Engineer: The target is the bacterial transcriptional regulator MraZ. Its site combines helices, strands and loops, with hydrophobic and charged side chains close together.

Target sequence: MFRGEHHYSLDDKGRVVLPSKFRRALGDTVVVTRGLDECVAVYAPAEWAKNEKKLRALPVSRRDFARFMLSSAEDIELDKQGRVSIPQHLREYAKIDREAVVVGMGNRLEIWGLANWKRYIAEVQAKAPALASELEDLSI

Starting minibinder, 75 residues: HITTRQLFERNPDDIDKVGQAFRSGTELLEALSALISAAEDPQVKDALNRLFSKAKALTQRVEDRLLELMGAEGQ

Folding the sequences together gives this model.
Amino acid sequence: MFRGEHHYSLDDKGRVVLPSKFRRALGDTVVVTRGLDECVAVYAPAEWAKNEKKLRALPVSRRDFARFMLSSAEDIELDKQGRVSIPQHLREYAKIDREAVVVGMGNRLEIWGLANWKRYIAEVQAKAPALASELEDLSI
Amino acid sequence: HITTRQLFERNPDDIDKVGQAFRSGTELLEALSALISAAEDPQVKDALNRLFSKAKALTQRVEDRLLELMGAEGQ
């Protein structure tokens, strides 16, 4: 289960190292996609396959959402140092320049541009106790 | 920005509430990951890790319910 926040720089080829503690669970190839927010999502291939199956099972009324998610997905081989080369269109989507933040989300990673992450997480952390209460109160 | 709200306009009461809960769950996991990395006390870090696991399980159930609601919409 992926957890924690890790700060890294991108190199001139748009590569960022993934935390070494996650590499065994990710394997040698990862799937990179658009995140639902302005970030990049990173999956192990088996985990992406589950997500892909769910997206393809959505009704025709959700076709635009499914297409938005599925069309962004790329298989990327990690290098020997555990770096992922983030495709330019995903770096542009997530506004990632020279500094990135890798965030664990349990079954996937998120990669954020540092400026976007600082702004976003400050707002989210201010409401974290309320979020925990809301989630725990659900009878689903 | 594409949000879960934009995706769920057709059944606003049920899907909107469950979609908002999914968004809140995702935000909570991001906040917990930040707190886990910032924590210095091992006991605090362990408590945050346990809370993360609980939050992930609840968020997964919310996602499953959301997909059920969206699938029923296509029925």
């Amino acid at each position: 289960m992926f957890r924690g926040e890790h700060h890294y720089s991108l190199d001139d080829k748009g590569r960022v190292v993934l935390p070494s503690k996650f590499r065994r669970a990710l394997g040698d190839t990862v799937v990179v996609t658009r995140g639902l927010d302005e970030c990049v999502a990173v999956y192990a291939p088996a985990e992406w396959a589950k997500n892909e199956k769910k997206l393809r099972a959505l009704p025709v009324s959700r076709r635009d959402f499914a297409r938005f998610m599925l069309s962004s997905a790329e298989d990327i081989e990690l290098d020997k140092q555990g770096r992922v080369s983030i495709p330019q269109h995903l770096r542009e989507y997530a506004k990632i320049d020279r500094e990135a933040v890798v965030v664990g989300m349990g079954n996937r990673l998120e990669i954020w541009g540092l400026a976007n992450w600082k702004r976003y997480i400050a707002e989210v952390q201010a409401k974290a106790p309320a979020l925990a209460s809301e989630l725990e109160d659900l009878s689903i | 920005h594409i949000t879960t709200r934009q995706l769920f306009e057709r059944n606003p009461d049920d899907i909107d509430k469950v979609g908002q809960a999914f968004r809140s769950g995702t935000e909570l996991l991001e906040a917990l990951s930040a707190l886990i990395s910032a924590a210095e006390d091992p006991q605090v870090k362990d408590a945050l890790n346990r809370l993360f696991s609980k939050a992930k399980a609840l968020t997964q159930r919310v996602e499953d319910r959301l997909l059920e609601l969206m699938g029923a919409e296509g029925q």

Analyst: All structures and outcomes here are computed predictions rather than measurements. Each trial is compared with the parent sequence, meaning the best design so far.

Engineer: The first trial is S33Y, in the binder's second helix. What happens?

Analyst: Computed binding goes down sharply. Binder Ser33 sits against target Gly4 and hydrogen-bonds to the backbones of target Gly4 and Gly104. With tyrosine, the binder cannot be placed reliably, probably because a ring does not fit so close to the target's main chain.

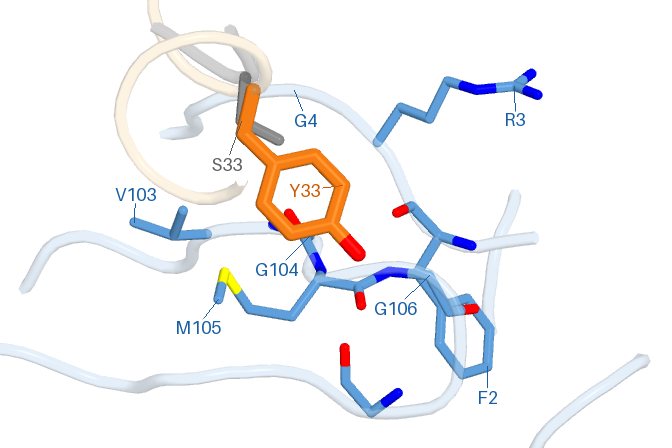
S33Y overlaid on the parent pose near target Gly4 and Gly104, with the old side chain gray, the new one orange and target residues blue. Dashes in these pictures mark polar contacts in a single prediction; some don't hold up in repeat predictions, and the text doesn't count them.

Engineer: What about L29F, one turn earlier?

Analyst: It is predicted to weaken binding greatly. Binder Leu29 rests on target Met105, whereas the variant has no dependable pose. Phenylalanine is also hydrophobic, so its larger, rigid shape may be the problem.

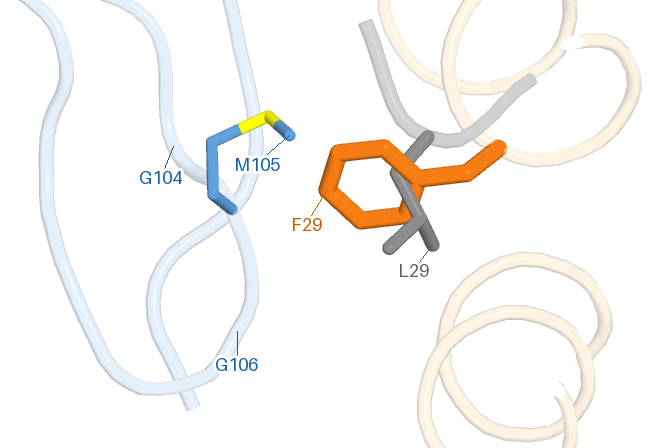
L29F overlaid on the parent pose beside target Met105.

Engineer: And F8A in the first helix, with A31I in the second?

Analyst: That variant is far less likely to bind, by the model. Binder Phe8 has no consistent target contact, while Ala31 grazes target Ile121, Val124, Gln125 and Ala128. The variant's placement is uncertain. Losing phenylalanine could loosen the binder's fold, or isoleucine could crowd the interface, but neither replacement is isolated.

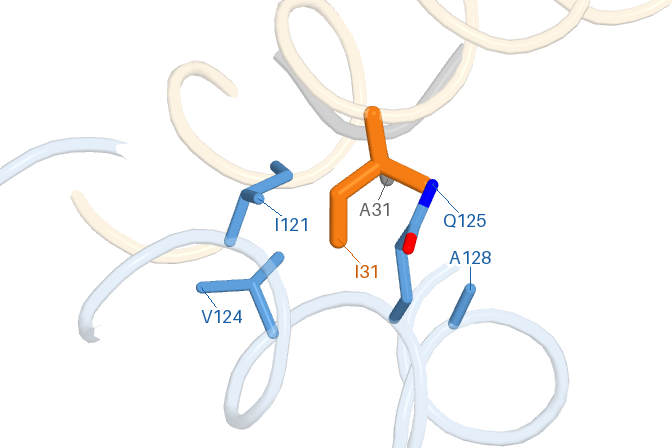
A31I overlaid on the parent pose near target Ile121, Val124, Gln125 and Ala128.

Engineer: How does S33Q fare?

Analyst: The modelled interaction gets much weaker, with no reliable pose. Glutamine can form hydrogen bonds, as serine does with the target backbone, but it is longer. Taken with tyrosine, this suggests that the position needs a small side chain.

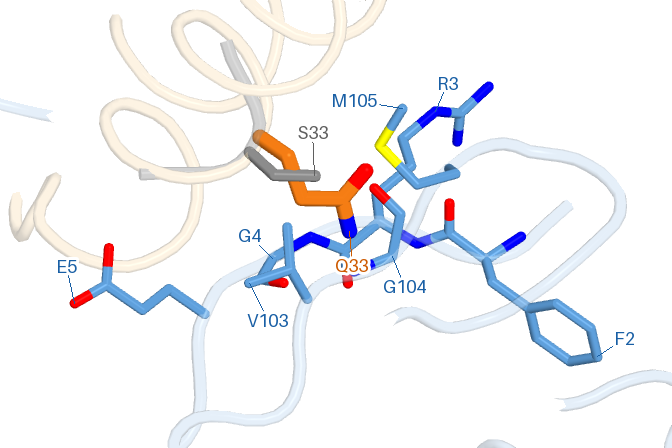
S33Q overlaid on the parent pose near target Gly4, Glu5 and Gly104.

Engineer: What does A34R do next door?

Analyst: It is predicted to be severely damaging. Binder Ala34 lightly brushes target Glu5, Trp117, Ile121 and Gln125. Arginine might in principle pair with that glutamate, but no convincing complex emerges, perhaps for lack of room.

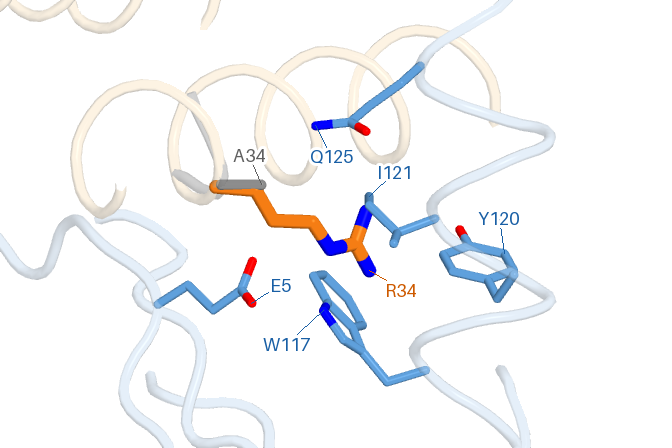
A34R overlaid on the parent pose near target Glu5, Trp117 and Ile121.

Engineer: And Q60W, in the third helix?

Analyst: Computed binding goes down steeply. Binder Gln60 only just reaches target Lys54, and the tryptophan variant has no trustworthy placement. So faint a contact does not explain the loss.

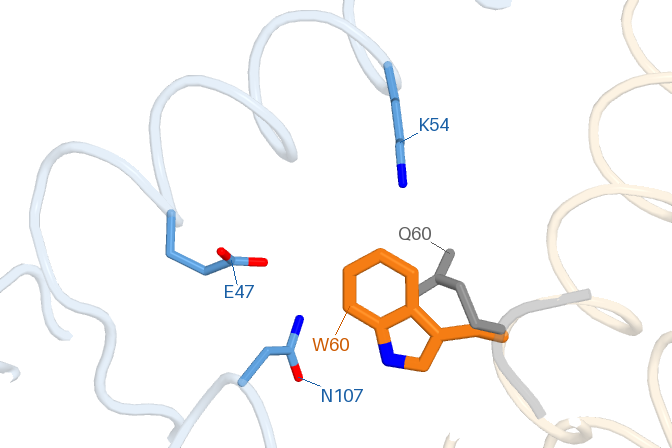
Q60W overlaid on the parent pose near target Glu47, Lys54 and Asn107.

Engineer: Still on the starting sequence, what does E30R do in the second helix?

Analyst: It is predicted to strengthen binding greatly, and it is carried forward. Binder Glu30 lies near target Asp37 and Glu110, all negatively charged. Arg30 forms salt bridges with those acids, keeps the hydrogen bond to target Tyr120, and adds target Trp112 to its packing against Met105, Trp117 and Tyr120. Turning repulsion into attraction seems to outweigh the nearby positive charge of target Arg108.

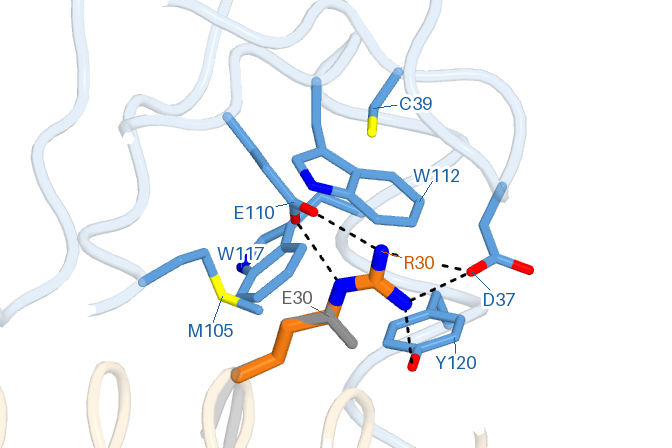
E30R among target Asp37, Glu110, Trp112 and Tyr120.

Engineer: What about G71I, late in the third helix?

Analyst: The modelled interaction gets stronger, so the replacement joins the parent sequence. Binder Gly71 skims target Pro59, whereas Ile71 lies against target Ala57. The added side chain plausibly buries hydrophobic surface that glycine cannot cover.

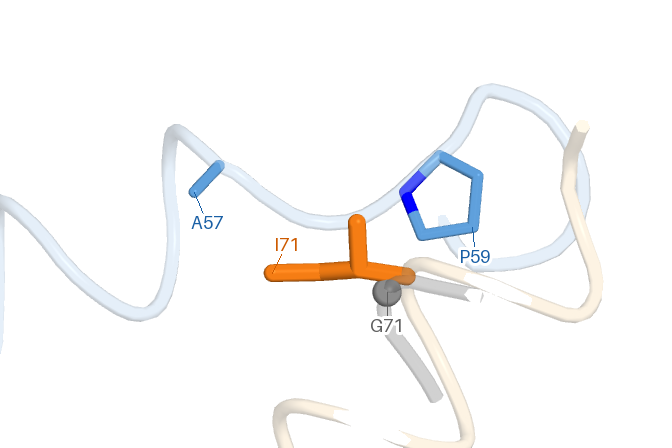
G71I beside target Ala57 and Pro59.

Engineer: How about F52I with Q60H, both in the third helix?

Analyst: Together they are predicted to be highly damaging. Binder Phe52 contacts target Met1, Arg3, Met105 and Gly106, but Ile52 reaches only Met1 and Arg3. Binder His60 loses glutamine's faint contacts with target Lys54 and Asn107. Binder Lys56 also loses its hydrogen bonds to target Asn107 and the Met105 backbone, though it escapes the like charge of target Arg108. The whole patch appears to loosen, and either replacement could be responsible.

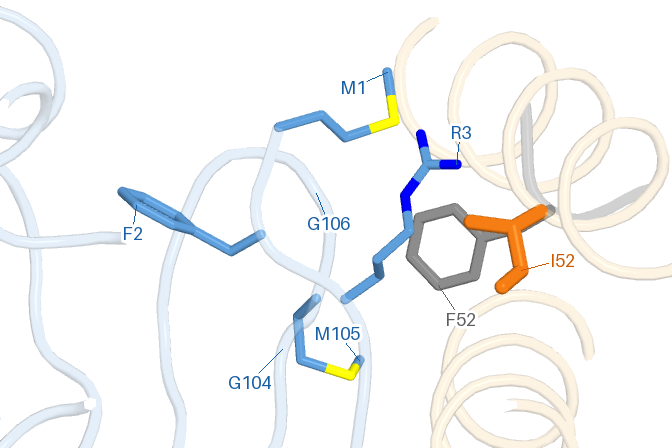
F52I near target Met1, Arg3, Met105 and Gly106.

Engineer: And E73D, near the end of that helix?

Analyst: Computed binding is essentially unchanged, and the parent sequence stays. Both acids form a salt bridge with target Arg62, so the shorter reach seems sufficient. A new hydrogen bond from binder Asn11 to that arginine brings no evident gain.

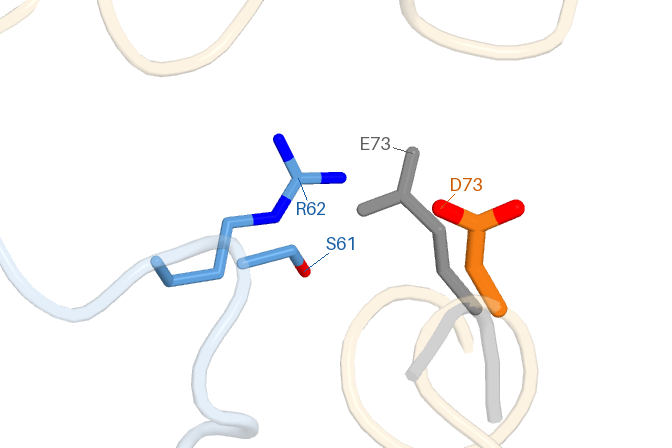
E73D beside target Ser61 and Arg62.

Engineer: What happens with R30E?

Analyst: The design becomes much less likely to bind, by the model. The salt bridges to target Asp37 and Glu110 give way to like charges, and binder Ala34 loses its packing against target Ile121. The hydrogen bond to target Tyr120 survives, which points to charge as the main difference.

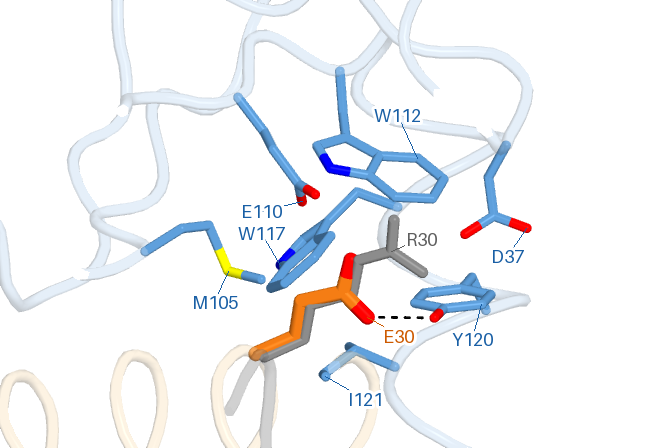
R30E among target Asp37, Glu110, Tyr120 and Ile121.

Engineer: And A47L with L51V, in the third helix?

Analyst: The pair is predicted to be tolerated, without gain, and is not kept. Binder position 47 has no consistent target contact with either side chain. Val51 gives up only leucine's glancing touch on target Leu135, so the interface apparently loses little.

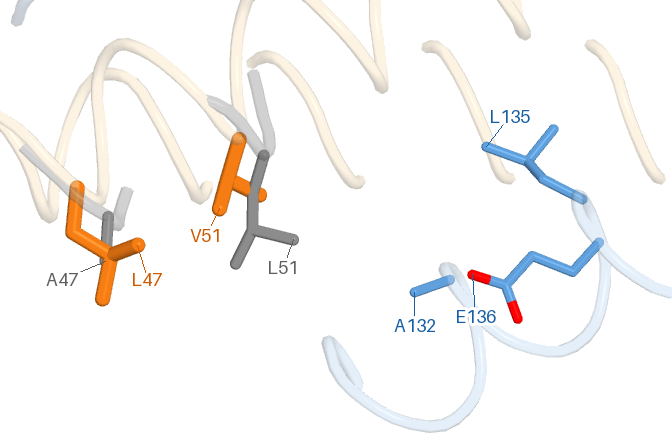
A47L and L51V with target Ala132, Leu135 and Glu136.

Engineer: What does R30M do?

Analyst: It is predicted to weaken binding, so arginine stays. Methionine still packs against target Met105, Trp112, Trp117 and Tyr120, but lacks the salt bridges and the hydrogen bond. Elsewhere, binder Ala34 loses target Ile121, while binder Thr3 and Thr4 gain contacts along target Ser133, Glu134 and Asp137. The loss is smaller than with glutamate, consistent with a neutral side chain avoiding repulsion but missing the charge pairing.

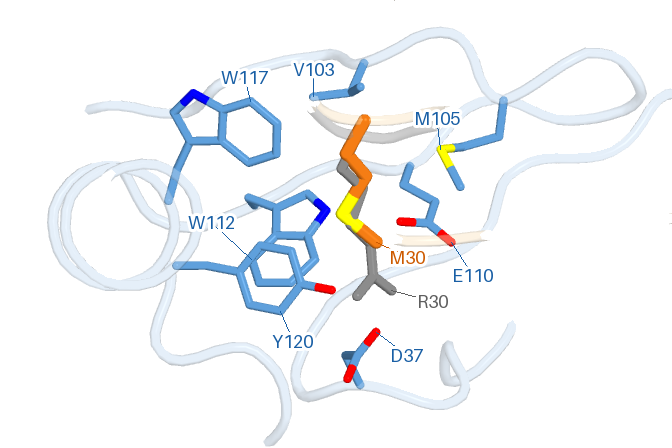
R30M among target Asp37, Met105, Glu110 and Trp112.

Engineer: How do L51Y and L67F fare together in the third helix?

Analyst: They are predicted to be advantageous, and both enter the parent sequence. Binder Leu51 hardly reaches target Leu135, whereas Tyr51 lies against target Leu135, Leu138 and Ser139. Binder Phe67 keeps leucine's contact with target Lys54 and adds Leu55 and Leu58. The contacts from binder Thr3 and Thr4 appear here too. Broader hydrophobic packing may explain the gain, but this trial cannot credit either replacement alone.

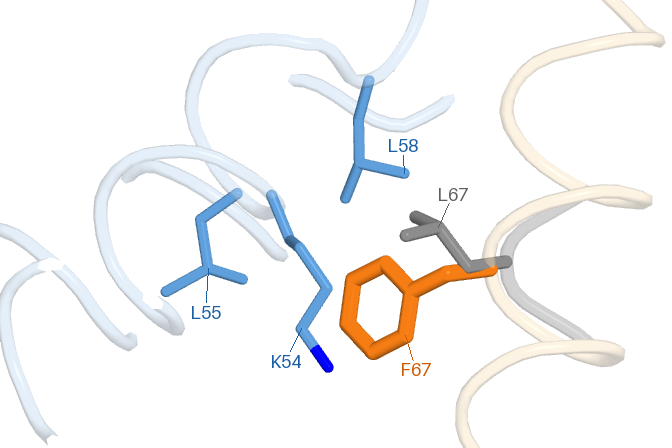
L67F beside target Lys54, Leu55 and Leu58.

Engineer: What about F67V?

Analyst: The modelled interaction stays about as strong, and phenylalanine is retained. Valine contacts only target Lys54, losing Leu55 and Leu58, and binder Ile71 also loses target Leu58. That extra packing seems dispensable, at least while binder Tyr51 is present.

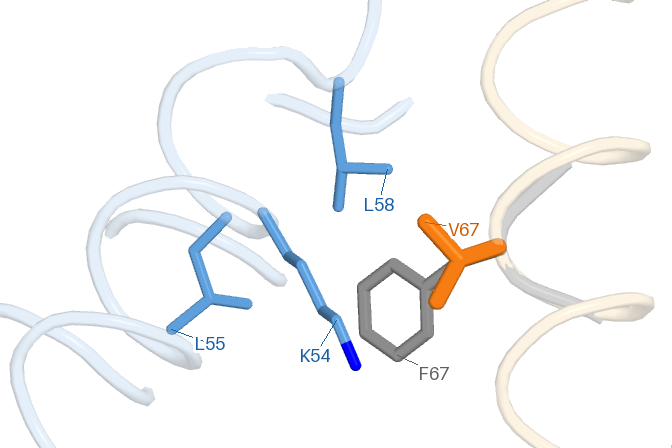
F67V beside target Lys54, Leu55 and Leu58.

Engineer: And Y51A?

Analyst: Computed binding holds roughly level, leaving the parent sequence unchanged. Alanine loses target Leu135 and Ser139, keeps Leu138 and gains Ile140. Binder Leu28 and Ala55 now meet target Leu138, and binder His1 meets target Pro129, so repacking may compensate for the missing ring.

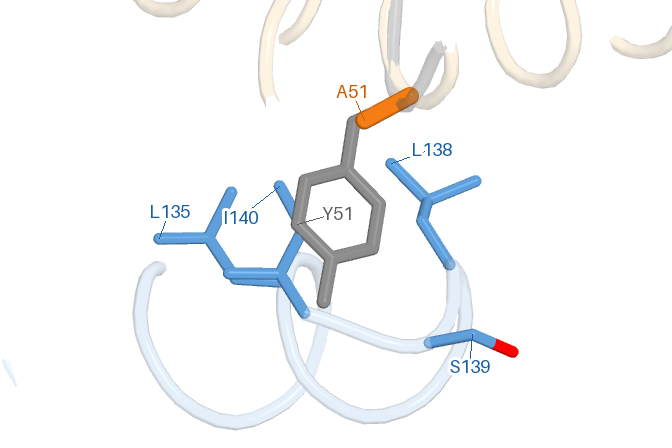
Y51A near target Leu135, Leu138, Ser139 and Ile140.

Engineer: Which design is best overall?

Analyst: The one carrying E30R, L51Y, L67F and G71I, which by the model is far more likely to bind than the start.

Its sequence: HITTRQLFERNPDDIDKVGQAFRSGTELLRALSALISAAEDPQVKDALNRYFSKAKALTQRVEDRLFELMIAEGQ

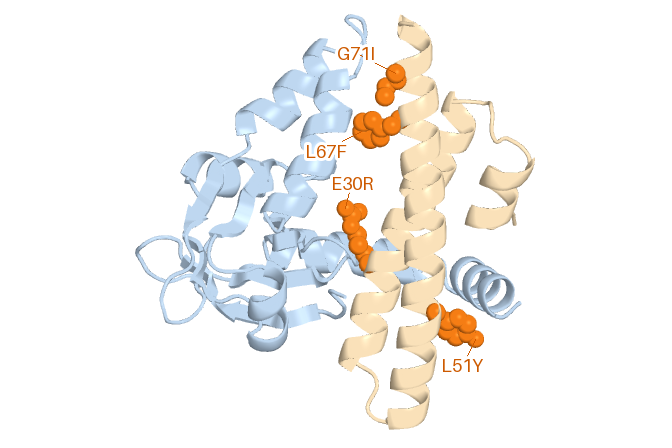
The final complex, with the target pale blue, the binder pale orange and side chains that differ from the start as orange spheres.

Engineer: What does this target want from a binder?

Analyst: Above all, the predictions favor arginine at binder position 30, pairing with target Asp37 and Glu110 while packing among aromatic rings. Around it they favor keeping binder Leu29 against target Met105, a small Ser33 against the target backbone, and a compact Ala34.

On the binder's third helix, they favor a hydrophobic side chain at 71 and accept either acid at 73, opposite target Arg62. Binder Phe52 and the hydrogen bonds of Lys56 look worth preserving, though that evidence comes from paired replacements. Aromatics at binder positions 51 and 67 are predicted to help as a pair, yet either can shrink with little change.

The predictions argue against an acid or a neutral methionine at binder position 30, and against extra bulk at 29, 33, 34 and 60.